# Antibody Fv Design Against Holliday Junction Resolvase

Target, Holliday junction resolvase: MRTVRFTVPGPPKGKARARTVRTRGGQTFSYTPEGTVLYENLIKISFSQTGERPFRAEEYLRVTIMAYYPVPKSTSKKKATEMVAGYIRPAKKPDIDNVIKSILDALNGVAYHDDTQVIAVTAEKRYGAEARVEVEISEI

Starting Fv, numbered sequentially along each chain: VH: QVQLVQSGAEVKKPGASVKVSCKASGYNFTYHPIHWVRQAPGQGLEWMGYIYAFLGKIKYNEKFKGKATMTSDTSASTAYMELSSLRSDDTAVYYCARDEGLDNDFEYWGQGTTVTVSS VL: DIVMTQSPSTLSASVGDRVTITCKASQSVGDDLAWYQQKPGKAPKLLISDADDLESGVPSRFSGSGSGTEFTLTISSLQPDDFATYFCQQLAMPPLTFGQGTKLEIK

Backbone model:
Amino acid sequence: MRTVRFTVPGPPKGKARARTVRTRGGQTFSYTPEGTVLYENLIKISFSQTGERPFRAEEYLRVTIMAYYPVPKSTSKKKATEMVAGYIRPAKKPDIDNVIKSILDALNGVAYHDDTQVIAVTAEKRYGAEARVEVEISEI
Amino acid sequence: QVQLVQSGAEVKKPGASVKVSCKASGYNFTYHPIHWVRQAPGQGLEWMGYIYAFLGKIKYNEKFKGKATMTSDTSASTAYMELSSLRSDDTAVYYCARDEGLDNDFEYWGQGTTVTVSS
Amino acid sequence: DIVMTQSPSTLSASVGDRVTITCKASQSVGDDLAWYQQKPGKAPKLLISDADDLESGVPSRFSGSGSGTEFTLTISSLQPDDFATYFCQQLAMPPLTFGQGTKLEIK
């Protein structure tokens, strides 16, 4: 069974909705916030750097996501150790469903044809010494 | 610990060029965009652009296109900004700042580099 | 460009006062707004991220609120160390513009 693993560097990020902008002429446009654009590109590049071919359109896929949230900078050494060890978990934004959405949507047409192929998702929030998101994609 | 250390103050004549450096330490340089911000004497802060080495992406504030050129040397963990055809209104403090996570704002700043342009 | 307008430009207050500084965006920036404190000769210091998230190590007397186009920085009880210039910045859409600043002075 084929499995591809990669790491998205940086703090986990949810997908922001497009925002409406009104011009001086009264017209409206939508834009995607810069942070969302950059994070989507980061996910795509992180997969592409594996050198792995995209999964085939007929394959059923399982995705496993481990989101490592940054430990706050003023945290005591004792508490930071407990956080990284998993005794304290991040009960903070972004919500895990938003992280799942950002990962799966960015990989459309990159890691796989369409995220409708993703049959199972497992995702977890942890603190990490280095903020990142670890992603695993497997055929079932 | 994350640290950004900038090159020293510069005094230049109009028409010259200057290249300001920003050396990063305590993290993987490519994983965070480096932004440049200027502050003219007695004035507010003005965003100039960013360079994101991991993506190979540079974004300029349109106001500074043709004036500023941003580059980086990943092996030296250093970002650079070159200002060309200097005029007296380019006199300012120039800061580099690290983007904390692609919209987590600028927590780490360099100490600033004063560029003075005078005849 | 999204114009960020701060008010007031200058604010005089006494130690112990509650102070409110506002920042208005010409277009929606969602929650992509930061507040910075700057003292003379120093780089700006991040206080608030994402409109209302207090940065680690920043005193709890600082708070942020707002979303979309209107944002507020509040200092609940001024301390001597709080006399500085304050800037907002939008981080939604390049250019990532700052407000013009609010100078907080001792009365």

All structures and changes in binding were computed predictions, and none was confirmed by measurement.

## Trial 1. VH F54Q + L102F

Were the binder to take on VH F54Q + L102F, the predicted result would be a loss of binding. In the starting design, VH Phe54 of CDR-H2 lay against target Pro9, Leu42 and Gln49, and VH Leu102 of CDR-H3 against target Leu38 and Tyr39. Both substitutions thus altered largely nonpolar contacts, but the variant could not be placed reliably, and neither could be singled out. The starting design remained the current lead.

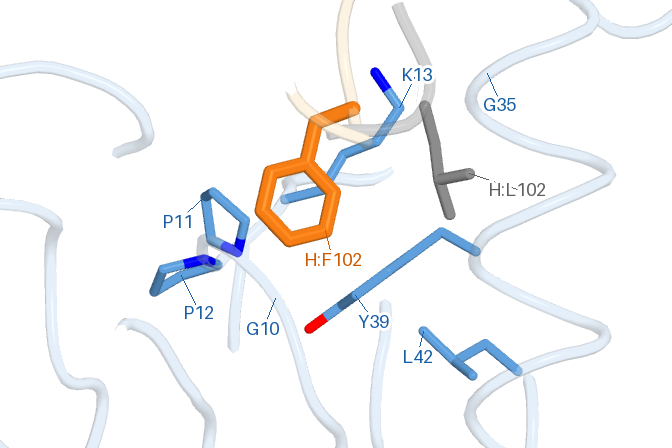
VH L102F is shown with the old side chain in gray and the new in orange, near target residues in blue, including Lys13, Tyr39 and Leu42. Dashes in these pictures mark polar contacts in a single prediction; the text counts only contacts that most of the models share.

## Trial 2. VH Y31D + VL S56H

VH Y31D + VL S56H weakened predicted binding and was dropped. VH Asp31 still met target Pro9, as the tyrosine had. VL His56 reached target Pro72 and kept a hydrogen bond to target Ser74, but lacked the serine's bond to that residue's backbone. This loss, or a charge beside nonpolar Pro9, may have outweighed the gains, which included contact between VH Leu102 and target Lys13.

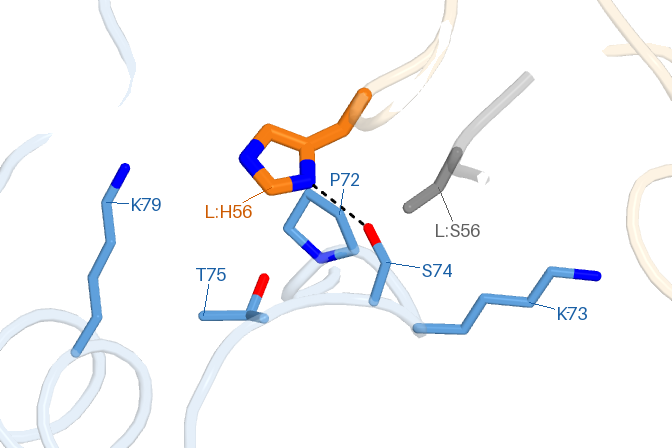
VL S56H is shown beside target Pro72, Lys73 and Ser74.

## Trial 3. VH H32Y + Y108L

Given VH H32Y + Y108L, the variant was expected to surpass the current lead in binding, and it took that place. In CDR-H1, VH His32 had lacked a stable partner, whereas the longer tyrosine rested on target Gly10, where the absence of a side chain lets a ring approach the backbone. VH Leu108 gave up the tyrosine's contact with target Lys73, and a backbone hydrogen bond from VL Val29 to target Arg19 disappeared. The new contact plausibly outweighed these losses, although neither substitution was tested alone.

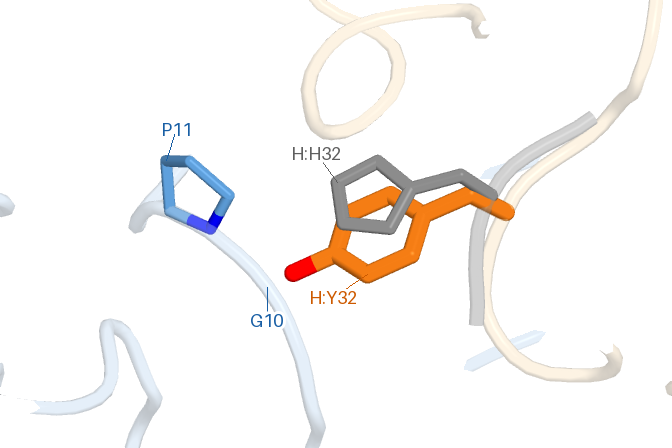
VH H32Y is shown beside target Gly10 and Pro11.

## Trial 4. VH E107D + L108Y

VH E107D + L108Y was evaluated for its effect on binding, and the prediction was favorable. The shorter VH Asp107 preserved the packing and salt bridge with target Lys73, and the restored VH Tyr108 again lay against that lysine. VL Glu55 also formed a salt bridge to it, and the VL Val29 bond to target Arg19 returned. A lysine offers both a charged tip and a hydrocarbon stem, and this arrangement appeared to serve both. The pair was carried forward.

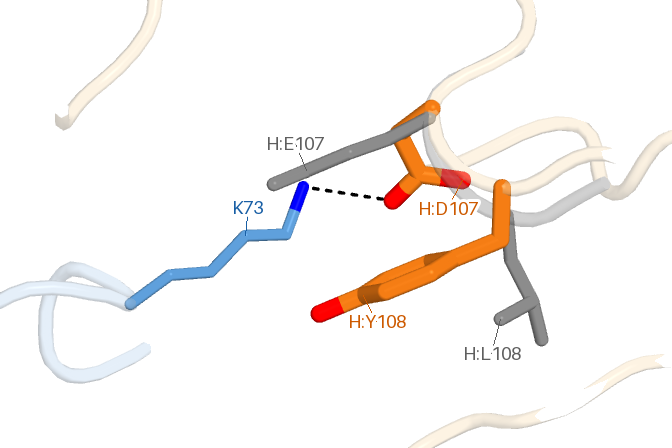
VH E107D + L108Y is shown with target Lys73.

## Trial 5. VH K57D

For VH K57D, the computed verdict was strongly detrimental, and the current lead stood. VH Lys57 had leaned on target Leu38; the variant gave no dependable model for comparison. Aspartate lacks lysine's long aliphatic segment and may also have been repelled by nearby target Glu34.

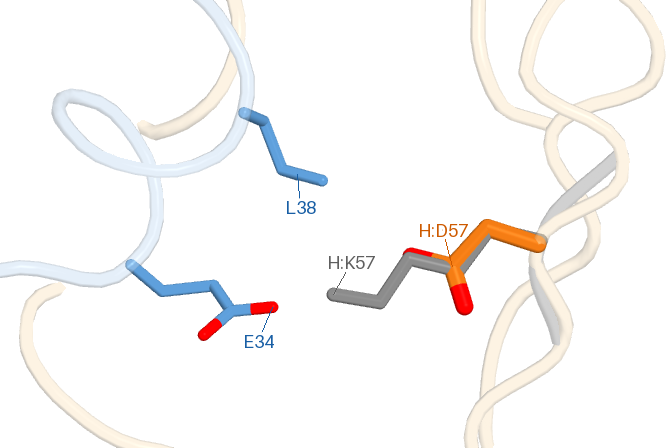
VH K57D is shown near target Glu34 and Leu38.

## Trial 6. VH G101S

With VH G101S, the predicted result was an improvement in binding, and the serine was retained. Glycine and serine alike only grazed target Pro11 and Lys13, so the contacts did not explain the gain. Reduced flexibility of CDR-H3 was one possibility.

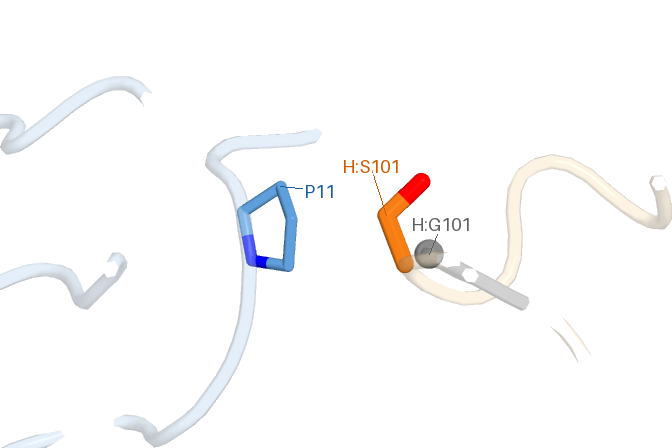
VH G101S is shown beside target Pro11.

## Trial 7. VH L102F + N104F

VH L102F + N104F greatly weakened predicted binding and was discarded. VH Phe102 kept target Tyr39 but exchanged Leu38 for Leu42. VH Phe104 settled against target Glu34 and Leu38, where the asparagine had only brushed Glu34 and Gly35. Target Lys73 gained a backbone hydrogen bond with VH Asp107 but lost its salt bridges to VH Glu100 and VL Glu55, suggesting that the added bulk had shifted the loop.

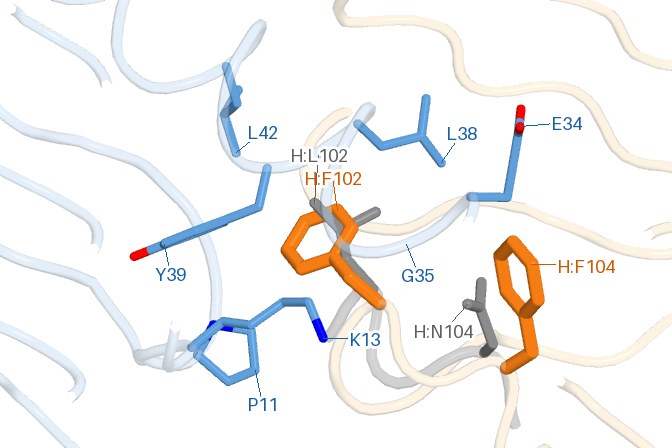
VH L102F + N104F is shown among target Glu34, Leu38, Tyr39 and Leu42.

## Trial 8. VH Y31S + N104F

Given VH Y31S + N104F, the variant was expected to bind about as well as the current lead, which was kept. VH Phe104 again covered target Glu34 and Leu38, but the small VH Ser31 surrendered most of the tyrosine's contact with target Pro9. VH Leu55 traded target Ile45 for Leu38, and target Lys73 lost its salt bridge to VH Glu100 and its packing with VH Asp107. Gains and losses may have cancelled.

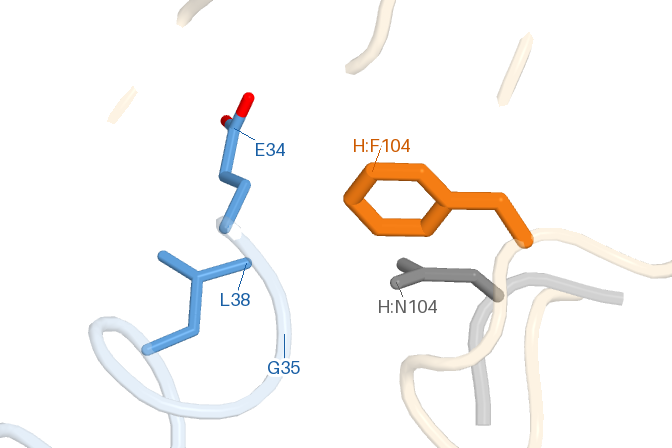
VH N104F is shown beside target Glu34, Gly35 and Leu38.

## Trial 9. VH F54Q + VL M93E

When VH F54Q + VL M93E was evaluated, the prediction for binding was strongly unfavorable, and neither was adopted. VH Phe54 had nestled against target Pro9, Leu42 and Ile45, whereas the polar glutamine made only glancing contacts. VL Glu93 stayed against target Tyr31, as the methionine had, although the backbone hydrogen bond from VL Ser28 to that tyrosine was lost. The loss of hydrophobic packing seemed the likelier cause.

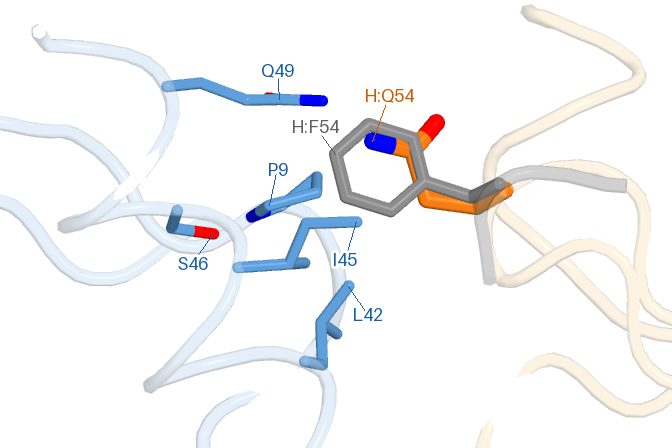
VH F54Q is shown among target Pro9, Leu42, Ile45 and Gln49.

## Trial 10. VH L102F

The computed verdict on VH L102F alone was detrimental, so the leucine stayed. The phenylalanine kept target Leu38, touched target Gly35 and made a backbone hydrogen bond to target Lys13, but it left target Tyr39. A branched leucine apparently fitted this site better than a larger, flat ring.

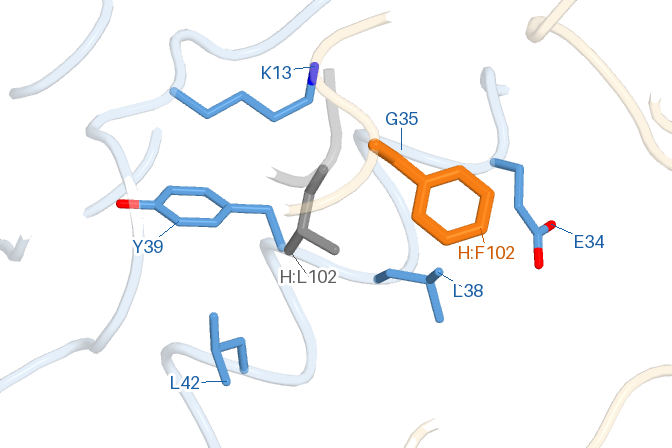
VH L102F is shown with target Lys13, Gly35, Leu38 and Tyr39.

## Trial 11. VH E100M + N104F

Were the binder to take on VH E100M + N104F, the modelled result would be improved binding; this variant became the current lead. VH Met100 exchanged the glutamate's salt bridge with target Lys73 for nonpolar contact with target Pro11 and Pro70. VH Phe104 lay across target Glu34 and Leu38, and VH Leu55 also reached Leu38.

VH Asp107 now held target Lys73 through a backbone hydrogen bond in place of its packing and salt bridge, and VL Ser28 lost its bond to target Tyr31. Burial of nonpolar surface probably more than repaid these losses, although the gain could be assigned only to the pair.

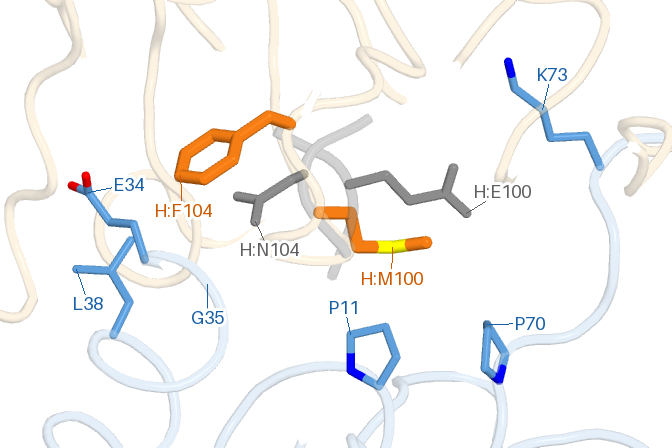
VH E100M + N104F is shown with target Pro11, Glu34, Leu38, Pro70 and Lys73.

## Trial 12. VH F54K + VL V29E

VH F54K + VL V29E had little effect on predicted binding and was not retained. VH Lys54 lost the ring's contact with target Ile45, but still lay along target Pro9 and Leu42 and hydrogen-bonded to target Gln49. Its long stem may have stood in for the ring as glutamine had not. VL Val29 had by then only skimmed target Arg19, and the glutamate found no lasting partner.

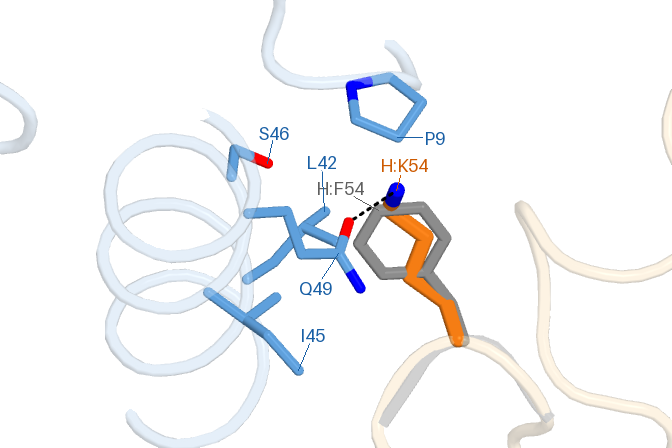
VH F54K is shown near target Pro9, Leu42, Ile45 and Gln49.

## Trial 13. VH L102F

Given VH L102F, now alongside VH Met100 and Phe104, the variant was expected to fall far short of the current lead in binding, and it was set aside. The ring kept target Lys13 and Tyr39 but moved from target Leu38 to Leu42. Meanwhile VH Leu55 lost target Leu42, and VH Met100 lost target Pro11. The larger residue seemed to displace its neighbors from their own contacts.

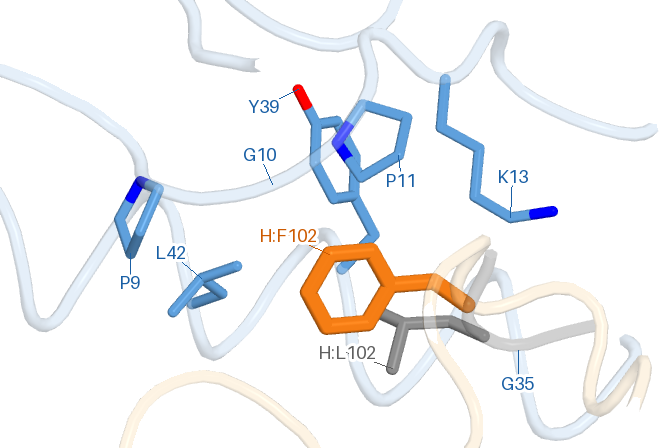
VH L102F is shown among target Pro11, Lys13, Tyr39 and Leu42.

## Trial 14. VL M93E

VL M93E was evaluated alone, and its predicted effect on binding was neutral, leaving the current lead in place. The glutamate preserved the methionine's packing against target Tyr31 and added a hydrogen bond to it, while VH Tyr32 reached target Pro11. The cost of desolvating a carboxylate may have offset these gains. Although obtained on a later lead, this result pointed to VH F54Q as the main liability in trial 9.

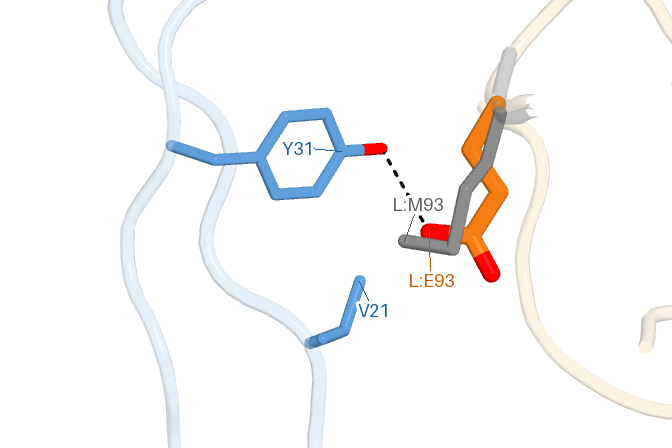
VL M93E is shown beside target Val21 and Tyr31.

## The final design and what the target favored

The best design was that of trial 11. It carried VH H32Y + E100M + G101S + N104F + E107D and was predicted to bind far better than the start, through a confidently modelled interface.

Final Fv: VH: QVQLVQSGAEVKKPGASVKVSCKASGYNFTYYPIHWVRQAPGQGLEWMGYIYAFLGKIKYNEKFKGKATMTSDTSASTAYMELSSLRSDDTAVYYCARDMSLDFDFDYWGQGTTVTVSS VL: DIVMTQSPSTLSASVGDRVTITCKASQSVGDDLAWYQQKPGKAPKLLISDADDLESGVPSRFSGSGSGTEFTLTISSLQPDDFATYFCQQLAMPPLTFGQGTKLEIK

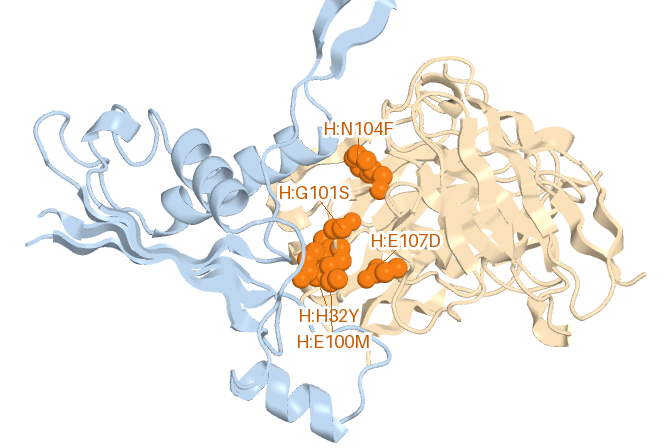
The final complex is shown with the target in pale blue, the binder in pale orange and the side chains that differ from the start as orange spheres.

The predictions favored nonpolar cover of the target helix bearing Leu38, Tyr39, Leu42 and Ile45, supplied chiefly by VH Phe54, Leu55, Leu102 and Phe104, with VH Tyr50, Tyr52 and Lys57 also around Leu38. They favored extending that cover to target Pro9, Gly10, Pro11 and Pro70 through tyrosines at VH 31 and 32 and methionine at VH 100. Serine was preferred to glycine at VH 101, the only retained substitution tested alone.

Polar partners completed the modelled interface: VH Tyr50 and Lys59 for target Glu34, VH Asp103 for target Lys13, VL Asp32 for target Arg19, and VL Ser56 for target Ser74. VH Asp107 and Tyr108 held target Lys73.

The predictions disfavored phenylalanine in place of leucine at VH 102, aspartate at VH 57, the pair VH Y31D + VL S56H and probably glutamine at VH 54. Lysine at VH 54, tested with VL V29E, and glutamate at VL 93 were tolerated without benefit. A side chain's fit and its ability to preserve existing packing thus appeared to matter more than hydrophobicity alone.